# Minibinder design against a Hyphomicrobiales DUF3168 domain-containing protein

Target sequence (possibly a single domain of the protein): MPSTETSIWLALRGQVESLVLDPIHAVSYPNEAFTPPTDDTGPMPYLVVTHLPNTTNRPFIGSDDEQQFQGILQIAVMSKPNQDSSVAVEYAGQVADHFATGLILKNGSARVRITKRADISQGFAQNGLWMTPVSIQYLSFN

Starting minibinder: SRAEVARVAKKLSEPEANQFRFIARLARENPGLKERLFQLYARMFPGIDPAILEEVRQAIRNQ

Structure prediction before any mutation:
């Protein structure tokens, strides 16, 4: 049976895997090999997933057998440079909608609640691409 | 503090400062994630002067 931390990640990853953007965005997951996609016109868009798990418990919110793990899932939208900024913001908004406030994700005994509308950061240039971080805050319980 | 964040932000480029202010806010909201938030920031901007990056780290920790 996976640890609580693993179950939390797998619940979040399952939600990422169900995200469908048009065009399809390849997804870079933590500690997995990833080659940024290209076509004959140059770089293609993709997502970079980073998981910031917090194992700090808040026992007052529940009993000792009811623990909360606060954390952040970041999904960075990587877009072609030299496009109107609304292109990246639209994809970032769709990511935020996919992790809607109050959504409950499940894996094994882990329950992960999205606690607020994701924060969409101002985009910036990085390594010849346009990066728009989307930060998703969550709480988890088992 | 806000003053520490503002002082450090002046030493950063505009994209670096924008993300630093956002990360600092996240650190206030998520105290258990301060070090992870710093590491995320450092990965986004690998070219920052190490001395300035240390000031960023301390500012995040002081949130």
């Amino acid at each position: 049976m996976p640890s609580t931390e693993t179950s939390i990640w797998l619940a979040l990853r399952g939600q990422v895997e169900s995200l469908v953007l048009d065009p399809i965005h390849a997804v870079s997951y933590p500690n997995e090999a990833f080659t940024p996609p290209t076509d004959d016109t140059g770089p293609m868009p993709y997502l970079v997933v980073t998981h910031l798990p917090n194992t700090t418990n808040r026992p007052f919110i529940g009993s000792d057998d009811e623990q909360q793990f606060q954390g952040i899932l970041q999904i960075a939208v990587m877009s072609k440079p030299n496009q109107d900024s609304s292109v990246a913001v639209e994809y970032a908004g769709q990511v935020a909608d996919h992790f809607a406030t109050g959504l409950i994700l499940k894996n094994g005994s882990a329950r992960v609640r999205i606690t607020k509308r994701a924060d969409i950061s101002q985009g910036f240039a990085q390594n010849g691409l346009w990066m728009t971080p989307v930060s998703i805050q969550y709480l988890s319980f088992n | 503090s806000r003053a520490e964040v503002a002082r450090v932000a002046k030493k950063l480029s505009e994209p670096e400062a924008n993300q630093f202010r956002f990360i600092a806010r996240l650190a206030r909201e998520n105290p258990g994630l301060k070090e992870r938030l710093f590491q995320l920031y450092a990965r986004m901007f690998p070219g920052i002067d190490p001395a300035i990056l240390e000031e960023v780290r301390q500012a995040i920790r002081n949130q």

All structures and binding effects here are computed predictions, not experimental measurements.

## 1. R25→K + F45→Y

Binder R25, in helix 2, forms a salt bridge with target D119, close to the like-charged K116. Binder F45, in a loop, rests on target F124. The variant is a drop, predicted to bind worse than the starting design.

Both new residues keep those contacts. Binder F22 and L26 gain packing, but L40 and M44 lose target Q74 and M131, so the cost may lie along helix 3.

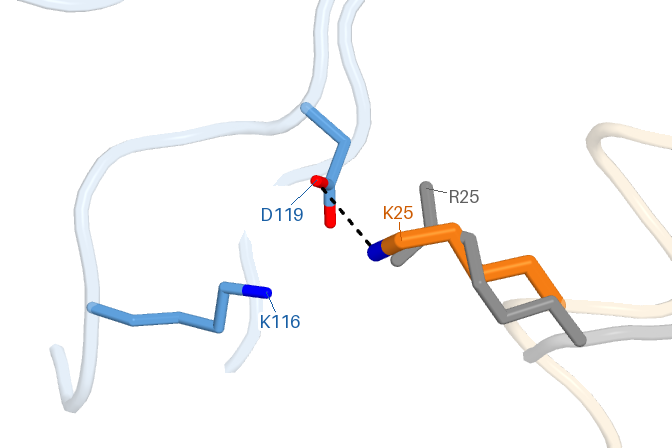
R25→K beside target K116 and D119, with the old side chain gray, the new one orange and target residues blue. In every panel, a dashed line is a polar contact in that particular model; the text counts only contacts that most of the models share.

## 2. R25→Y + L37→W

Binder R25 pairs with target D119, and L37, in helix 3, lies against target L52. A quick pass predicts much weaker binding.

The complex has no reliable placement. Tryptophan may be too bulky beside L52, though the tyrosine's share is unresolved.

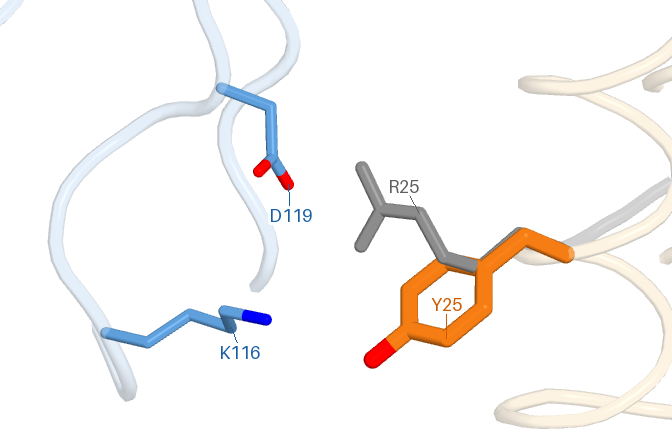
R25→Y near target K116 and D119, with the variant overlaid on the earlier design's pose.

## 3. E29→N + L37→V

Binder E29, in helix 2, hydrogen-bonds with target Q137 and, through backbone, Q70. L37 covers target L52. For this variant, the modelled interface binds far worse.

No dependable pose emerges. Both side chains are shorter and may fall short of their partners.

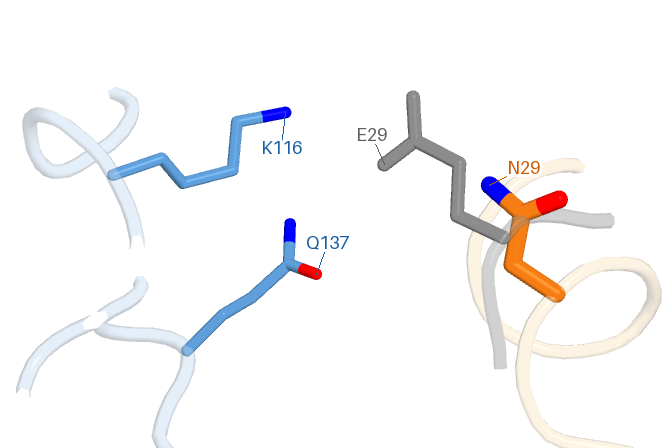
E29→N with target K116 and Q137.

## 4. L26→A + L33→F

Binder L26, in helix 2, contacts target I72. L33, in the following loop, nestles against target N54, G71 and I72. This one is a drop, with much poorer predicted binding.

The binder's position is uncertain. Shrinking one leucine and enlarging the other plausibly spoils the fit around I72.

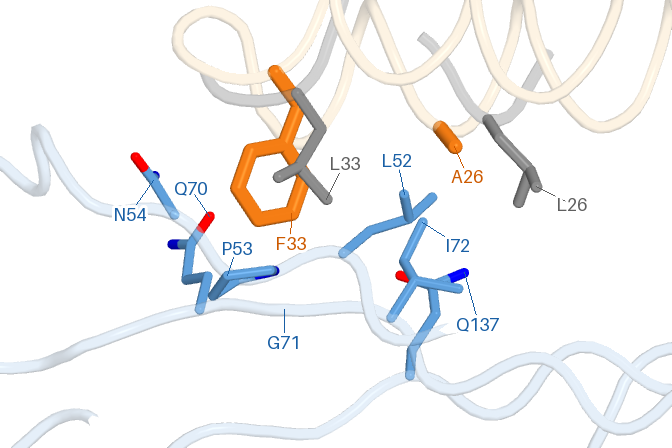
L26→A + L33→F around target N54, G71 and I72.

## 5. F22→Y + L26→I

Binder F22, in helix 2, lies over target D119 and S135, while L26 meets I72. On a quick computational pass, the pair seems to hurt binding.

Y22 adds a hydrogen bond to D119, but I26 only grazes I72 and Q137. Binder R25 loses its salt bridge, E29 its bond to Q137, and Q19 its contact with F124. Isoleucine's branch near the backbone may suit this spot poorly.

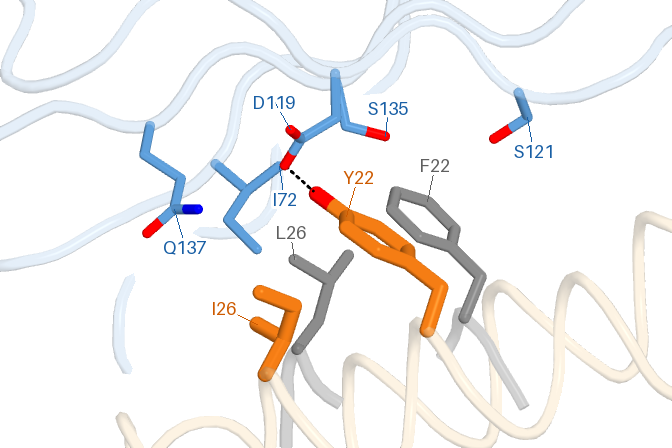
F22→Y + L26→I with target I72, D119 and S135.

## 6. N18→D + R36→K

Binder N18, in helix 2, hydrogen-bonds to target Q122. R36, in helix 3, leans on target L52 and P53 and bonds to the P53 backbone. The variant's interface is predicted to bind better, and it becomes the current lead.

D18 only brushes Q122, and K36 keeps the backbone bond without arginine's packing. These contacts do not explain the gain. Both replacements carry forward.

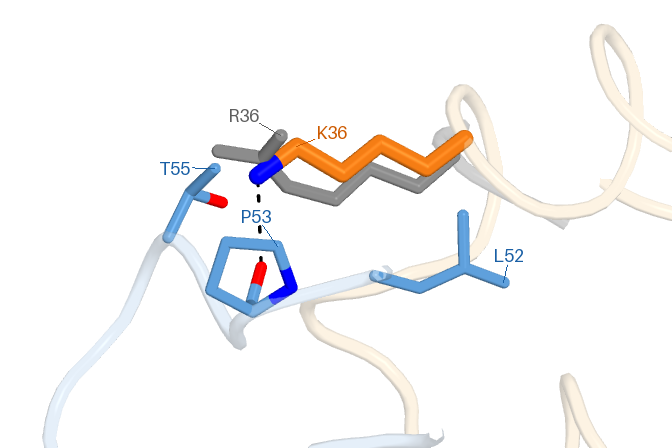
R36→K beside target L52, P53 and T55.

## 7. D18→T + L33→Y

Binder D18 skims target Q122, and L33 sits against N54, G71 and I72. The variant is a drop, predicted to bind far worse than the current lead.

No trustworthy pose is found. Position 33 has more contact to lose, making the bulky tyrosine the likelier cause.

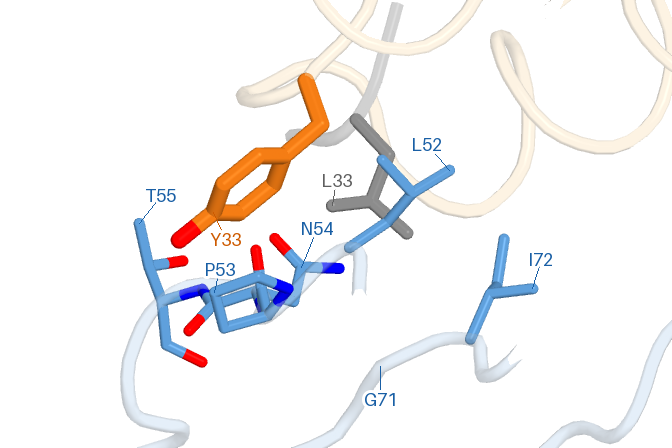
L33→Y near target N54, G71 and I72.

## 8. N30→Y + L33→W

Binder loop residue N30 lightly touches target Q70, I72 and Q137, beside L33 on N54, G71 and I72. A quick pass predicts a large loss of binding.

Again the placement is unreliable. Two large rings may crowd a loop that lies close to the target.

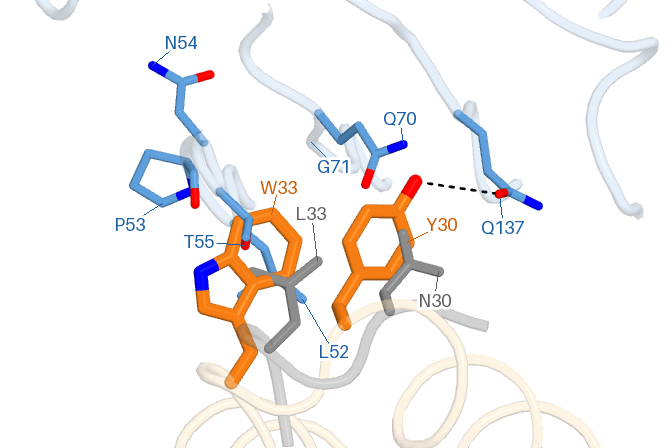
N30→Y + L33→W around target N54, Q70, G71 and Q137.

## 9. R25→Y + N30→T

Binder R25 bridges to target D119, while N30 grazes Q70, I72 and Q137. For this variant, the interface is predicted to bind about the same, so the current lead stays.

Y25 just reaches target K116, T30 brushes N54 and Q70, and binder L33 trades G71 for L52. The salt bridge appears dispensable here, which points toward L37→W as the trouble in step 2.

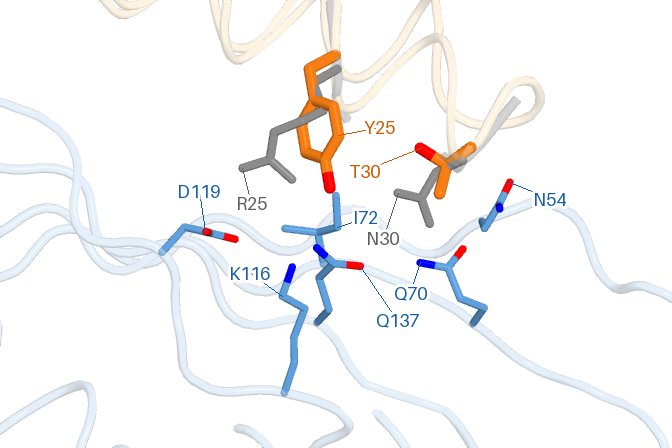
R25→Y + N30→T with target N54, Q70, K116 and D119.

## 10. G32→N + L40→Q

Binder G32, in the loop, has slight contact with target N54. L40, in helix 3, rests on target T50 and Q74. The pair is a drop, with far weaker computed binding.

N32 now presses against N54 and Q40 hydrogen-bonds to Q74, but binder L37 loses L52. Polar contacts may be poor compensation for leucine's packing, and losing glycine could also strain the loop.

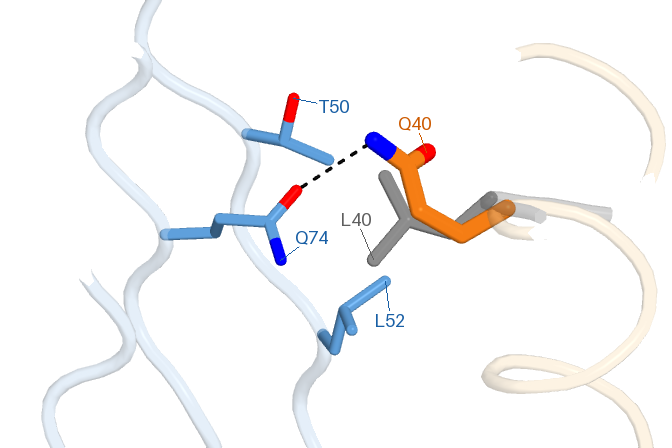
L40→Q with target T50, L52 and Q74.

## 11. K36→S + L40→N

Binder K36 bonds to the target P53 backbone, and L40 covers T50 and Q74. A quick pass suggests weaker predicted binding.

S36 loses that bond, and both new residues only skim the target. Binder L37 again leaves L52, and Q19 leaves F124. Short polar side chains probably cannot hold helix 3 as snugly.

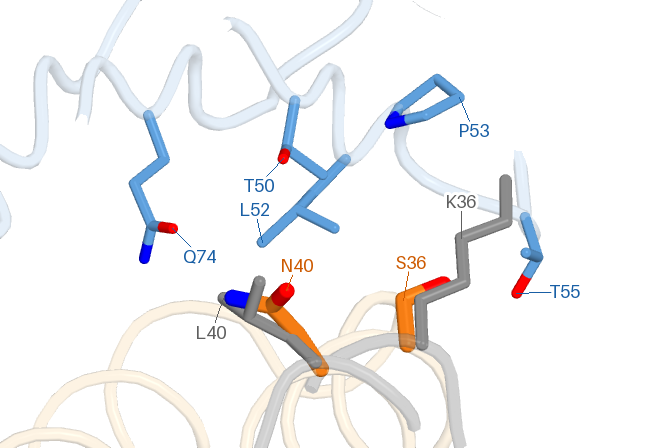
K36→S + L40→N with target T50, L52, P53 and Q74.

## 12. D18→L + L33→N

Binder D18 grazes target Q122, and L33 fits against N54, G71 and I72. For this variant, the modelled interface binds much worse.

L18 settles on Q122 and binder L37 gains I72. N33 contacts target L52 and bonds to its backbone, but gives up leucine's partners. Similar size is apparently insufficient without leucine's nonpolar surface.

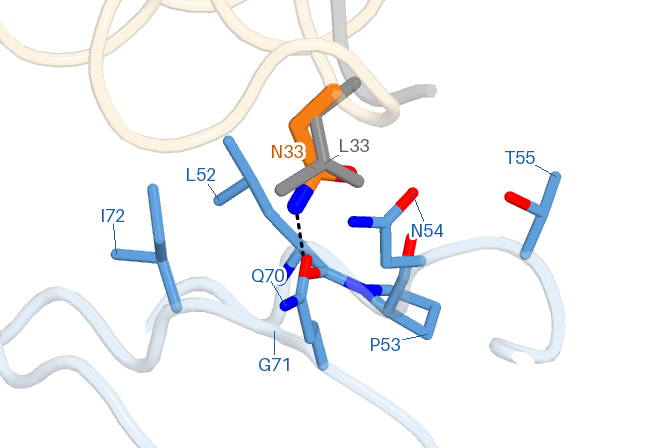
L33→N among target L52, N54, G71 and I72.

## 13. E29→S + M44→L

Binder E29 just touches target Q137. M44, in helix 3, lies on target F124 and M131, with a backbone hydrogen bond to Q126. The variant is a drop, expected to bind far worse.

Both new residues keep those contacts, yet binder R25 loses its salt bridge and L40 leaves T50 and Q74. The binder may shift, but the contacts do not explain so large a loss.

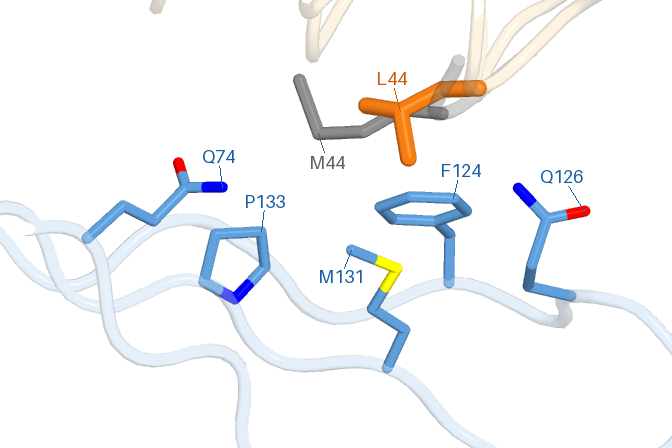
M44→L near target F124, Q126 and M131.

## 14. L33→F + K36→E

Binder L33 meets target N54, G71 and I72, and K36 bonds to the P53 backbone. On a quick pass, the model has these replacements hurting binding.

F33 spreads over target L52, P53, N54, Q70 and G71, but both it and binder L26 lose I72. E36 cannot donate lysine's hydrogen bond and only brushes L52 and T55. Broader contact apparently does not offset these losses.

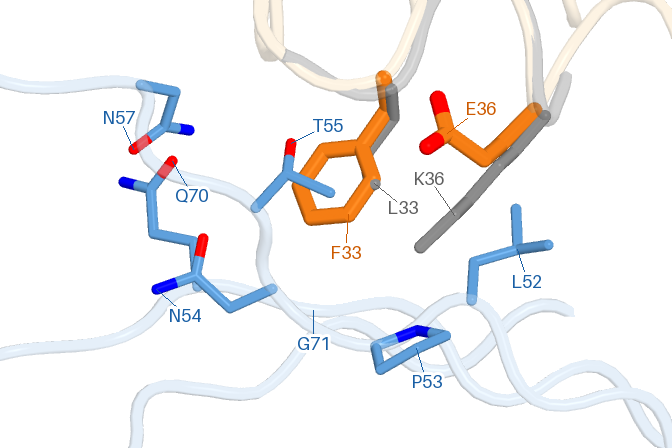
L33→F + K36→E around target L52, P53, N54 and G71.

## 15. Q19→H + L37→M

Binder Q19, in helix 2, hydrogen-bonds to target S121 and rests on F124, while L37 contacts L52. The variant's interface is predicted to bind worse.

H19 lies against S121, F124 and P133, swapping the S121 bond for one to the Q122 backbone. Binder M44 gains P133, but M37 only grazes L52 and I72. The lost bond or looser packing could be responsible.

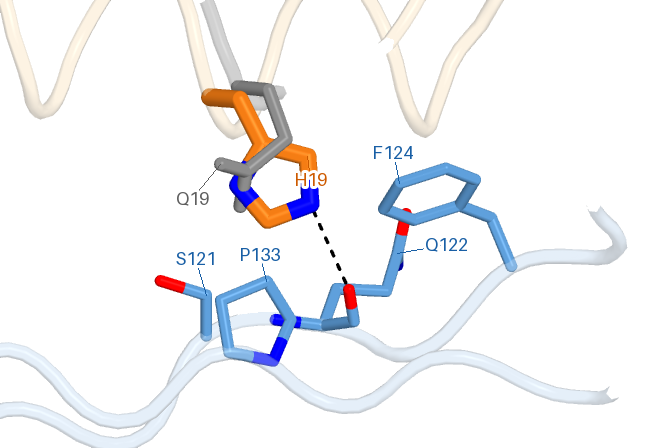
Q19→H with target S121, Q122, F124 and P133.

## 16. E29→D + Q58→E

Binder E29 brushes target Q137, while Q58, in helix 4, has no lasting target contact. This variant is a drop, with weaker predicted binding.

Neither new residue holds a contact. Binder R25 loses its salt bridge and L33 loses G71. Position 29 may need glutamate's reach, though the added charge at 58 could also matter.

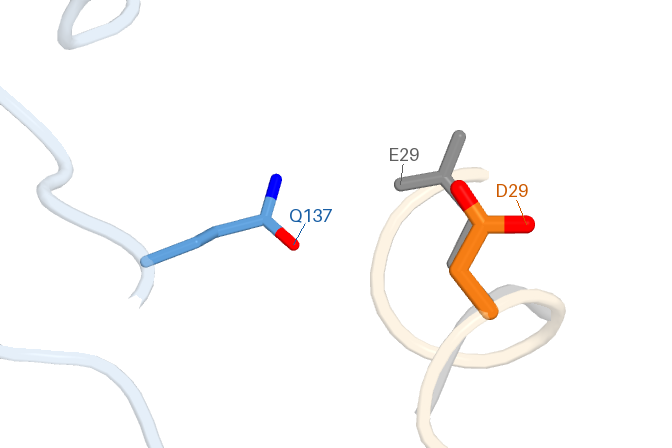
E29→D near target Q137.

## 17. Q19→L + L40→I

Binder Q19 engages target S121 and F124, and L40 lies on T50 and Q74. A quick pass predicts a severe loss of binding.

The complex has no convincing arrangement. Leucine cannot make Q19's side-chain hydrogen bond and isoleucine reshapes position 40, so either may contribute.

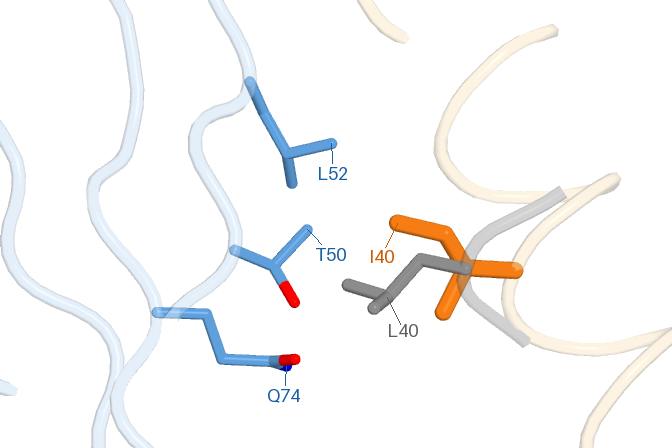
L40→I with target T50, L52 and Q74.

## 18. F22→Y + R43→L

Binder F22 covers target D119 and S135, and R43, in helix 3, skims T50 and Q126. For this variant, the modelled interface binds about as well as the current lead, which stays.

Y22 hydrogen-bonds to D119 and S135 and leans on S121, while L43 makes no steady contact. Binder Q19 and L26 gain contacts, but L40 leaves T50 and Q74, and E29 nears the like-charged D119. Gains and losses may cancel.

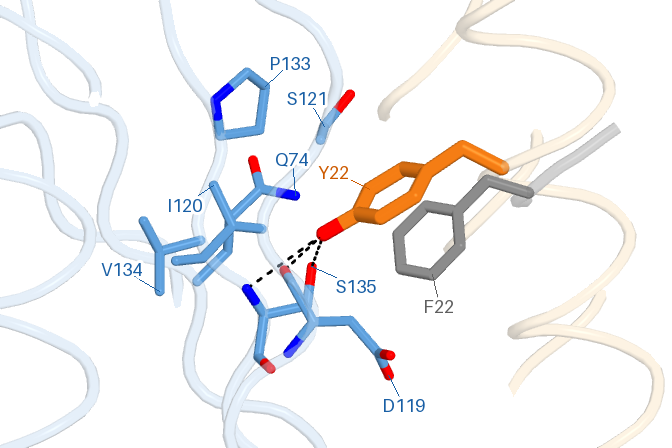
F22→Y with target D119, S121 and S135.

## 19. F22→V + F45→L

Binder F22 lies over target D119 and S135, and F45 rests on F124. The variant is a keeper, predicted to bind better, and becomes the current lead.

V22 only grazes D119 and S121, while L45 keeps F124. Binder L40 loses T50, but D18 settles against Q122, Q19 bonds to the Q122 backbone, and L26 reaches Q137. Less bulk may let helix 2 seat more closely, though neither replacement is tested alone.

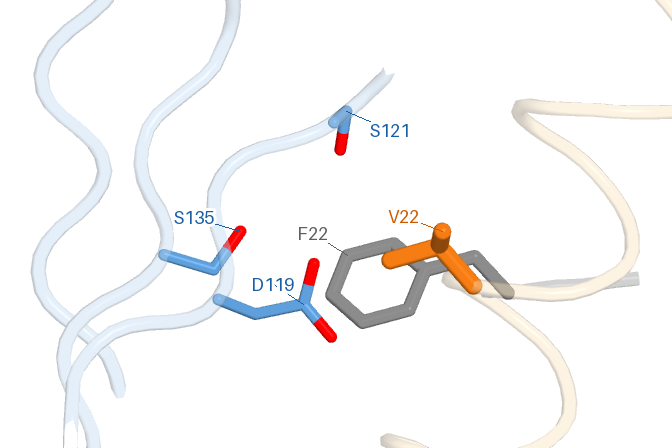
F22→V beside target D119, S121 and S135.

## Final design

The best design carries N18→D + F22→V + R36→K + F45→L. It is predicted to bind far better than the start, with a confidently modelled interface.

Final sequence: SRAEVARVAKKLSEPEADQFRVIARLARENPGLKEKLFQLYARMLPGIDPAILEEVRQAIRNQ

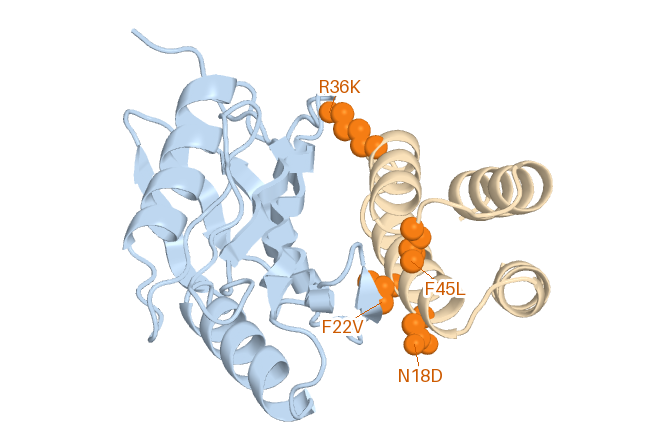
The final complex, with the target pale blue, the binder pale orange and side chains that differ from the start as orange spheres.

## What this target wants from a binder

Because replacements come in pairs, single-position preferences are inferences. The predictions favor leucines at binder positions 26, 33, 37 and 40, covering target L52, N54, G71, I72 and Q74. Every variant that alters one fares worse, whether the substitute is aromatic, polar, smaller or differently shaped. Binder P15, Q19, M44 and L45 cover a second patch around target F124, M131 and P133.

Among polar contacts, the predictions favor Q19 for target S121 and Q122, K36 as a donor to the P53 backbone, and the long, acidic E29, which in the final design reaches target K116 and Q137. Binder R25 pairs with D119 and N30 with Q137, but both appear more replaceable. D18 and the modest aliphatic residues V22 and L45 accompany the predicted gains.

The modelled results argue against large rings at 33 or 37, shorter side chains at 29, and trading leucine packing for extra hydrogen bonds.